The starting design is a 64-residue minibinder that lays two helices against a largely helical surface of its target, a DNA-binding stress protein from Parvularcula. The structures are computed rather than measured, as is every judgment of whether a change raises, lowers or preserves binding.

Target: MATTETIAQKLLQVLGNTYVLYGKTHSYHWNVTGARFHALHNLFEEHYRAMWESLDDIAERIRTLGVTAPLSTREMAEASSIKENDNAVPSADTMLQNLVSDHTTWLEDAEGALDEASDVGDTGTEDLLSTLIAAHEKMRWMLKSSIDD

Starting design: QEERRSRGARALFARFVAFFADLFADFPAFNDGGDGNSDRRLELFLEMLARMAERYARLLRRRQ

Computed backbone of the complex, before any changes:
């Protein structure tokens, strides 16, 4: 019971992080401009669609553990350690830097959840998080690689 | 008992292989930017591969 709730609370944080990062990436897809518009517009779309699709996997795992999934966007934002976007549209490189930082936070929190799942032998949660960590590593690599040096 | 543990490790390895296959399928098109940064993108790609391989090894050690 306490161990299950601990894993579920870690998954709630991962769910919140995913939701906020999805929204930030979707918003940058709307607002990006400049010479790299076509490439970044498409890259951000690919990423927010992947994150949108992963929300069900995370929430349904929380439900499988016997815990209620969030009922509101407010609950998801409150569970997140990732900050939502500012009210000003940043440059394309700043968008990329912000998303790289946010994926790094996502990965740190997911790794903590993975460690907890491994410690208690929750192989279902371990398998899910391993898959999502790989996806977010790839997304961060693509974002990082898009930054002009 | 041994077969069950071996099957779990094989499943983890199969997911790792699928991830690498996905990366290698995408890397040539993504790295083809034509802007002189392809060495940097290759370096970042290799750093990611190393990090993922290390994560896989750690997961296997924890299951022992």
């Amino acid at each position: 019971m306490a161990t299950t709730e601990t894993i579920a609370q870690k998954l709630l944080q991962v769910l919140g992080n995913t939701y906020v990062l999805y929204g930030k990436t979707h918003s940058y897809h709307w607002n990006v401009t400049g010479a790299r518009f076509h490439a970044l517009h498409n890259l951000f779309e690919e990423h927010y669609r992947a994150m949108w699709e992963s929300l069900d996997d995370i929430a349904e795992r929380i439900r499988t553990l016997g815990v209620t999934a969030p009922l509101s966007t407010r609950e998801m934002a409150e569970a997140s350690s990732i900050k939502e976007n500012d009210n000003a549209v940043p440059s394309a490189d700043t968008m990329l830097q912000n998303l790289v930082s946010d994926h790094t936070t996502w990965l740190e929190d997911a790794e903590g959840a993975l460690d907890e799942a491994s410690d208690v032998g929750d192989t279902g949660t371990e398998d899910l998080l391993s898959t999502l960590i790989a996806a977010h590593e790839k997304m961060r690599w693509m974002l990082k690689s898009s930054i002009d040096d | 008992q041994e077969e069950r543990r071996s099957r779990g490790a094989r499943a983890l390895f199969a997911r790792f292989v699928a991830f690498f296959a996905d990366l290698f399928a995408d890397f040539p098109a993504f790295n083809d930017g034509g802007d002189g940064n392809s060495d940097r993108r290759l370096e970042l790609f290799l750093e990611m591969l190393a990090r993922m391989a290390e994560r896989y090894a750690r997961l296997l050690r924890r299951r022992q």

Binder side chains from both helices gather around the target's Trp141, while a series of binder arginines pairs with acidic target residues. Each mutant is built on and compared with the reference, the best design so far. Changed residues always belong to the binder.

## Mutant 1

Asp26 forms a salt bridge with the target's Lys138, Met52 rests on its Ala134 and Glu137, and Pro28 has no steady contact. After D26A+P28R+M52I, how well does this binder bind?

Prediction: Probably better than before, so this becomes the reference.

Ala26 meets the target's Trp141, Ile52 stays on Glu137, and Arg28 remains free. A nonpolar contact may repay the lost salt bridge, but the credit cannot be divided.

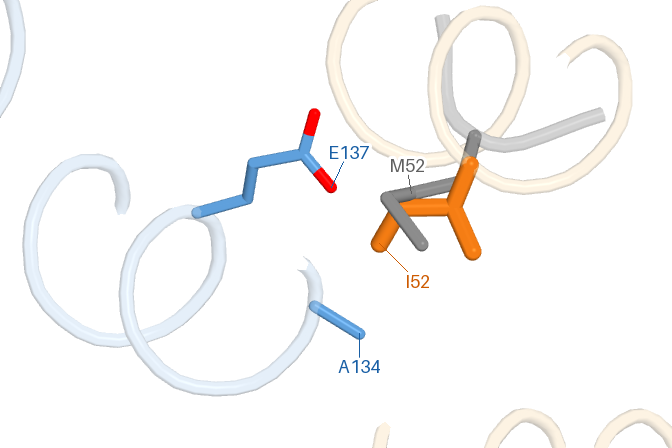
M52I near the target's Ala134 and Glu137, with the old side chain gray, the new one orange and target residues blue. The close-ups each come from a single predicted structure, whose polar contacts are dashed; the discussion ignores those that don't recur across predictions.

## Mutant 2

Arg62 now lies against the target's Ser118. Is R62K worth synthesizing for tighter binding?

Prediction: Probably not; binding looks unchanged, and the reference stays.

Lys62 hydrogen-bonds to the Ser118 backbone and pairs with the target's Glu126. Either long, positive side chain seems to serve.

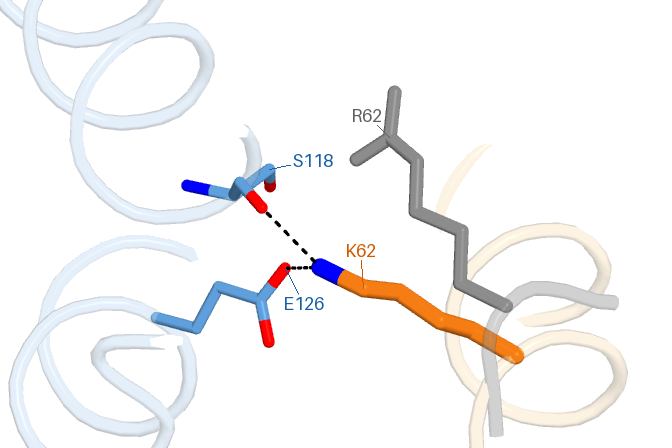
R62K with the target's Ser118 and Glu126.

## Mutant 3

Phe19 covers the target's Ala134, Ala135 and Lys138. Should we expect F19Q to boost binding?

Prediction: Yes, a boost is likely, and Gln19 is carried forward.

Gln19 still touches Ala134 and adds a hydrogen bond to the target's Glu137. Its amide probably suits these charged surroundings better than an aromatic ring does.

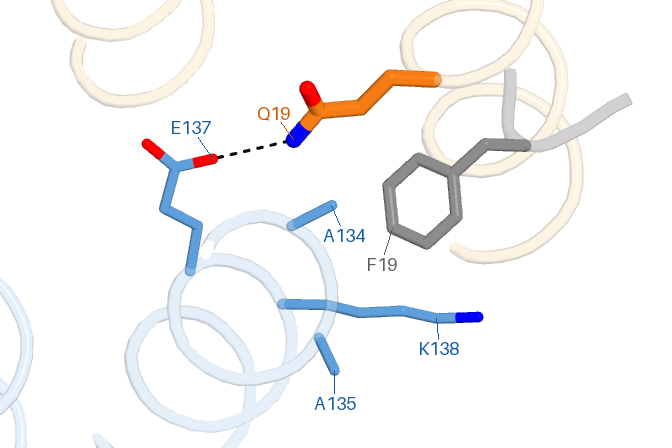
F19Q with the target's Ala134, Ala135, Glu137 and Lys138.

## Mutant 4

Phe30 sits on the target's Trp141 and Ser145; Ala11 and Ala29 make no lasting contact. Is A11R+A29E+F30M a stronger or weaker binder than the reference?

Prediction: Stronger, by computation, and all three changes are kept.

Met30 holds both contacts and also reaches the target's Met142. Arg11 only grazes Asp127, and Glu29 has no partner. Flexible methionine may fit this patch better, though it is not tested alone.

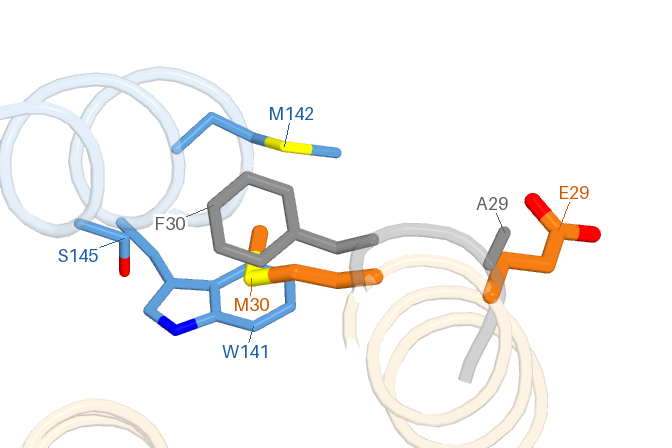
F30M and A29E, shown with the target's Trp141, Met142 and Ser145.

## Mutant 5

Arg15 engages the target's Asp127, Ser130 and Thr131, Phe27 leans on its Trp141, and Arg10 has no steady partner. Is R10E+R15S+F27Y positive, negative or null for affinity?

Prediction: Most likely strongly negative, so the reference stands.

Tyr27 keeps its contact and Glu10 gains none, but Ser15 merely brushes Thr131. Losing arginine's salt bridge and hydrogen bond is the likeliest cost.

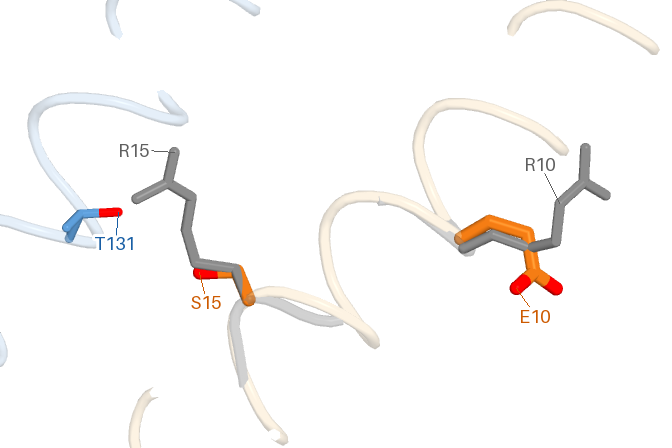
R15S and R10E with the target's Thr131, the old binder laid onto the new pose.

## Mutant 6

Met30 spans the target's Trp141, Met142 and Ser145, Leu44 touches Lys144 and Ser145, and Arg63 pairs with Glu126. What does M30K+L44N+R63Y do to complex formation?

Prediction: Complex formation is expected to be disfavored, and the changes are dropped.

Lys30 retains only Met142, Asn44 only Lys144, and Tyr63 skims Ser118 and Glu126. Thinner nonpolar packing and the missing salt bridge could both contribute.

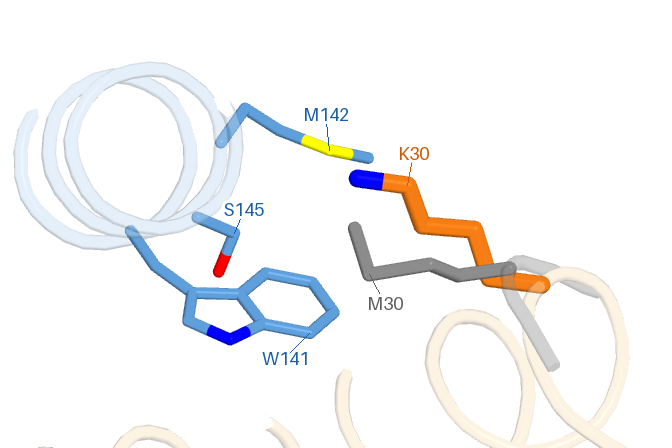
M30K with the target's Trp141, Met142 and Ser145.

## Mutant 7

Ala26 touches the target's Trp141 and Leu59 its Leu114. Arg55 lies along Glu111 and Ile133 and pairs with Glu137. After A26I+R55K+L59I, how well does this binder bind?

Prediction: Probably far less well than before. The reference holds.

Ile26 adds contact with the target's Lys138, and Ile59 keeps Leu114. Lys55 pairs with Glu111 but gives up Ile133 and Glu137, while the binder's Gln19 loses its hydrogen bond. Lysine may lack arginine's reach, or Ile26 may crowd the interface.

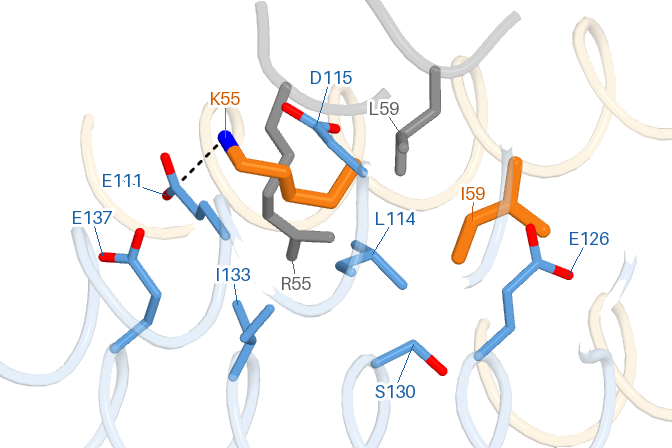
R55K and L59I amid the target's Glu111, Leu114, Ile133 and Glu137.

## Mutant 8

Ala26 rests on the target's Trp141, Ile52 on Glu137, and Arg58 bridges Glu111 and Asp115. Is A26P+I52V+R58E worth making for tighter binding?

Prediction: No, it probably binds much worse, and it is set aside.

No reliable binding arrangement emerges, so the new contacts are unknown. Glu58 would face like charges, and proline could distort the first helix.

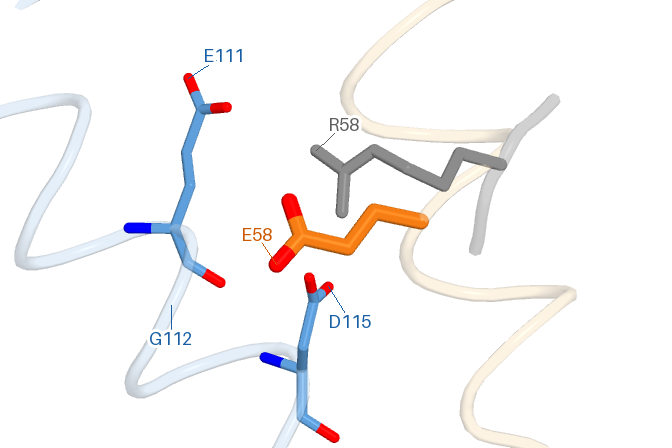
R58E with the target's Glu111 and Asp115, the mutant laid onto the earlier design's pose.

## Mutant 9

Arg51 sits near the target's Arg140, while the loop residues Asp35 and Asn37 lack steady contacts. Should we expect D35G+N37P+R51E to boost binding?

Prediction: Yes, a boost is likely. This is the new reference.

Glu51 forms a salt bridge with Arg140, plausibly turning repulsion into attraction. Gly35 and Pro37 stay clear of the target but might help by shaping the loop.

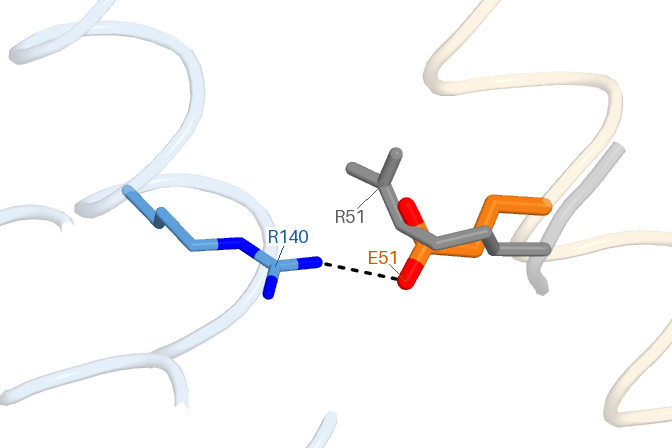
R51E with the target's Arg140.

## Mutant 10

Glu51 pairs with the target's Arg140, Phe27 contacts Trp141, and Phe20 has no regular target contact. Is F20L+F27Y+E51R stronger or weaker than the reference?

Prediction: Much weaker, by computation, so the reference remains.

The model cannot place this mutant with confidence. Arg51 would restore the like-charge pairing, but earlier references tolerate that, so another change, perhaps Leu20 altering the binder's own packing, may contribute.

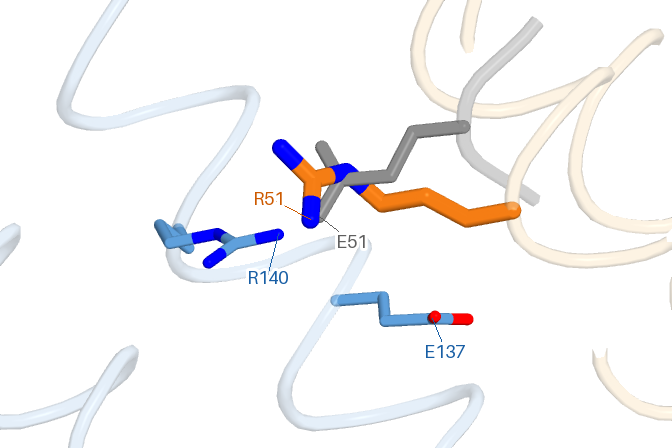
E51R with the target's Glu137 and Arg140.

## Mutant 11

Leu23 lies against the target's Lys138. How does L23A rate for affinity: positive, negative or null?

Prediction: Most likely strongly negative. Leu23 stays.

Ala23 no longer holds the target, and the binder's Ile52 loses Glu137 while Arg62 loses its salt bridge to Asp115. Leucine probably covers the nonpolar stem of Lys138 and helps seat both helices.

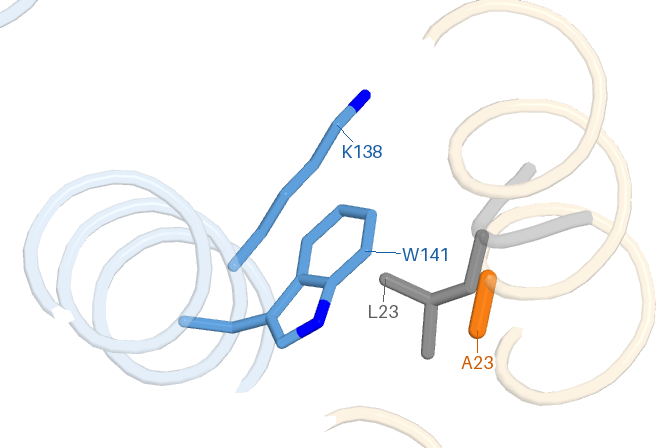
L23A with the target's Lys138 and Trp141.

## Mutant 12

Arg15 holds the target's Asp127, Ser130 and Thr131; Asp22 pairs with Lys138, and Arg63 with Glu126. How does R15S+D22S+R63L affect complex formation?

Prediction: Complex formation should be heavily disfavored, and the reference is retained.

Ser15 and Leu63 fall out of contact, while Ser22 hydrogen-bonds to Lys138. Each change removes a salt bridge, and the losses probably add up.

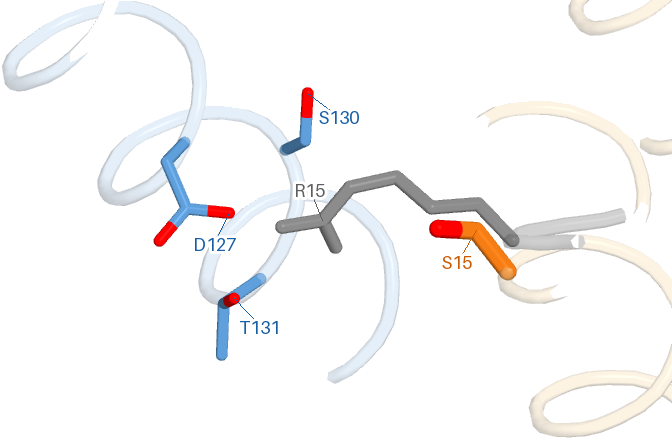
R15S with the target's Asp127, Ser130 and Thr131.

## Mutant 13

Phe45 and Met48 press on the target's Trp141, and Asp22 pairs with Lys138. After D22N+F45Y+M48T, how well does this binder bind?

Prediction: Probably much less well than before, so nothing is kept.

The modelled complex is too uncertain to give contacts. Shorter, more polar Thr48 and the Tyr45 hydroxyl may spoil the packing around Trp141, and Asn22 lacks the charge for a salt bridge.

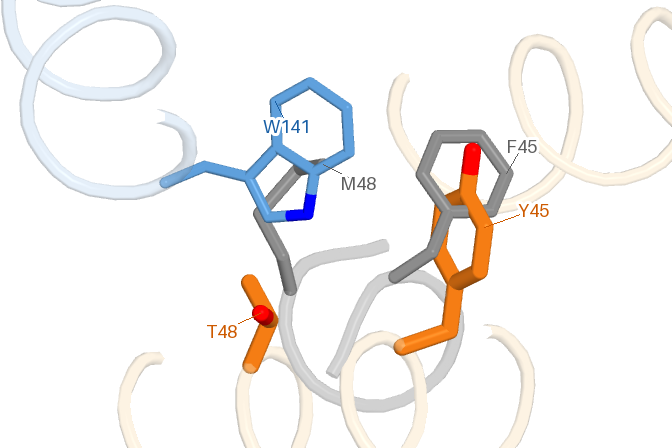
M48T and F45Y with the target's Trp141.

## Mutant 14

Arg40 pairs with the target's Asp149 and hydrogen-bonds to the backbone of Lys144 and Ile147. Arg15 grips Asp127, Ser130 and Thr131, while Leu44 lightly touches Trp141, Lys144 and Ser145. Is R15N+R40T+L44F worth synthesizing for tighter binding?

Prediction: No, it probably binds far worse. The reference is unchanged.

Phe44 settles on Lys144 and Ser145, but Asn15 and Thr40 lose the target. New salt bridges from the binder's Arg11 and Glu47 apparently cannot make up for these arginines.

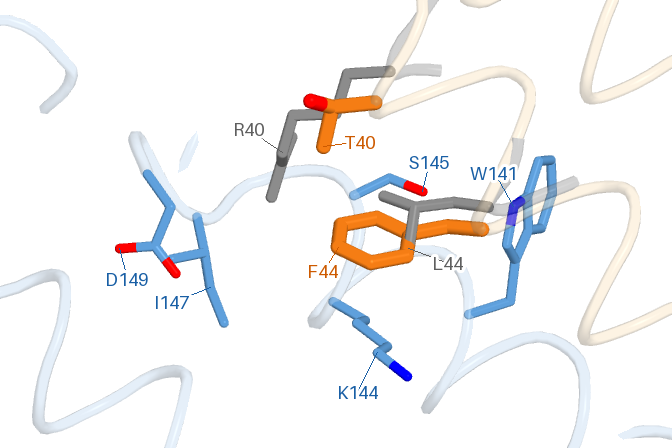
R40T and L44F with the target's Lys144, Ser145, Ile147 and Asp149.

## Mutant 15

Leu23 rests on the target's Lys138, Arg40 holds Lys144, Ile147 and Asp149, and Arg55 spans Glu111, Ile133 and Glu137. Should we expect L23R+R40S+R55H to boost binding?

Prediction: No, expect a steep decline. These changes are discarded.

Arg23 hydrogen-bonds to the backbone of the target's Ala134, His55 contacts Ser130 and Ile133, and Ser40 scarcely reaches Asp149. These contacts seem poor substitutes for the leucine packing and arginine salt bridges.

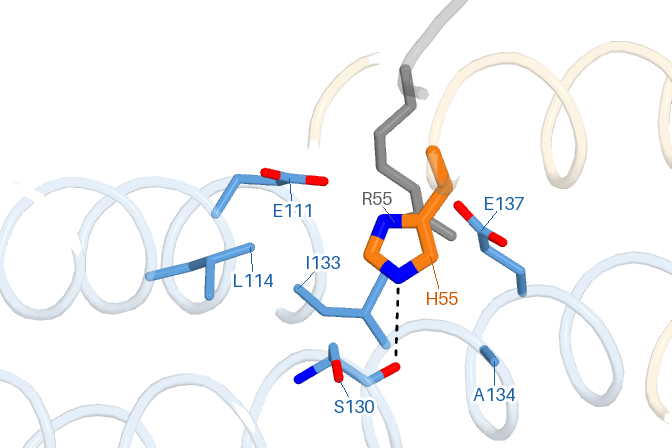
R55H with the target's Glu111, Ser130, Ile133 and Glu137.

## Mutant 16

Phe27 contacts the target's Trp141, while Gly8 and Asp32 have no steady partners. Is G8S+F27Y+D32A a stronger or weaker binder than the reference?

Prediction: Neither; it is expected to be about on par, and the reference stays.

Tyr27 keeps Trp141, and Ser8 and Ala32 remain free. Tyrosine appears tolerated, suggesting that the declines in mutants 5 and 10 owe more to their other changes.

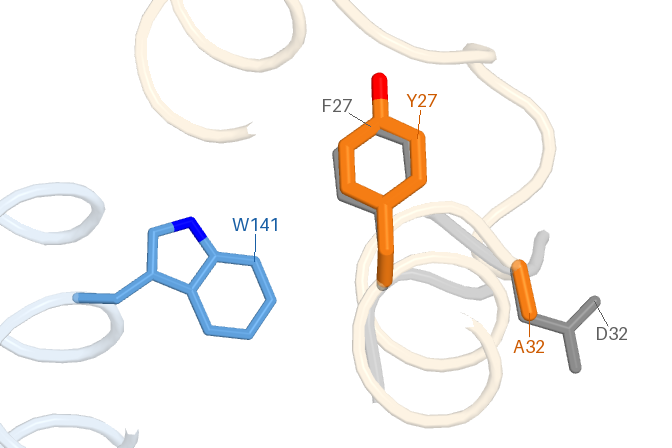
F27Y and D32A, shown with the target's Trp141.

## What this target wants

The best design is mutant 9, carrying A11R+F19Q+D26A+P28R+A29E+F30M+D35G+N37P+R51E+M52I. It is predicted to bind far better than the starting design, with a confidently modelled interface.

Final design: QEERRSRGARRLFARFVAQFADLFAAFREMNDGGGGPSDRRLELFLEMLAEIAERYARLLRRRQ

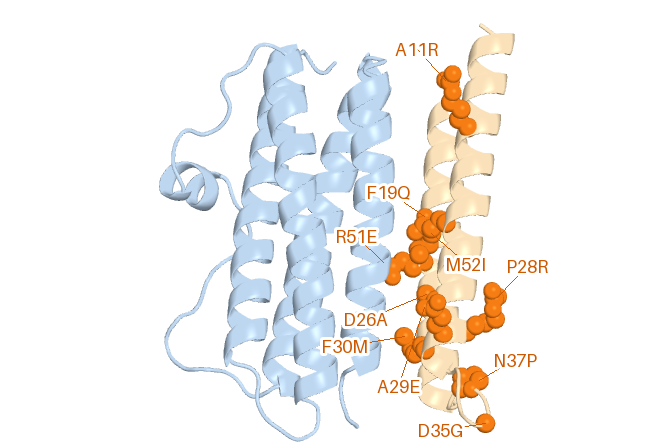
The final complex, with the target pale blue, the binder pale orange and side chains that differ from the start as orange spheres.

The predictions favor a nonpolar cluster around the target's Trp141, made of the binder's Ala26, Phe27 (or tyrosine), Met30, Phe45 and Met48. Next to it they favor Leu23 against the target's Lys138 and Gln19 hydrogen-bonding to Glu137.

Around this center, they favor matched charges. The binder's Arg15, Arg40, Arg55, Arg58 and Arg63 meet acidic target residues, and position 62 accepts arginine or lysine. The binder's Asp22 and Glu51 answer the target's Lys138 and Arg140.

They argue against shrinking Leu23, shortening the arginines at 15, 40 and 55, putting polar residues at 30 or 48, and placing like charges face to face. The evidence for Gln19, Leu23 and position 62 comes from single changes; the rest is inferred from combinations and is less certain.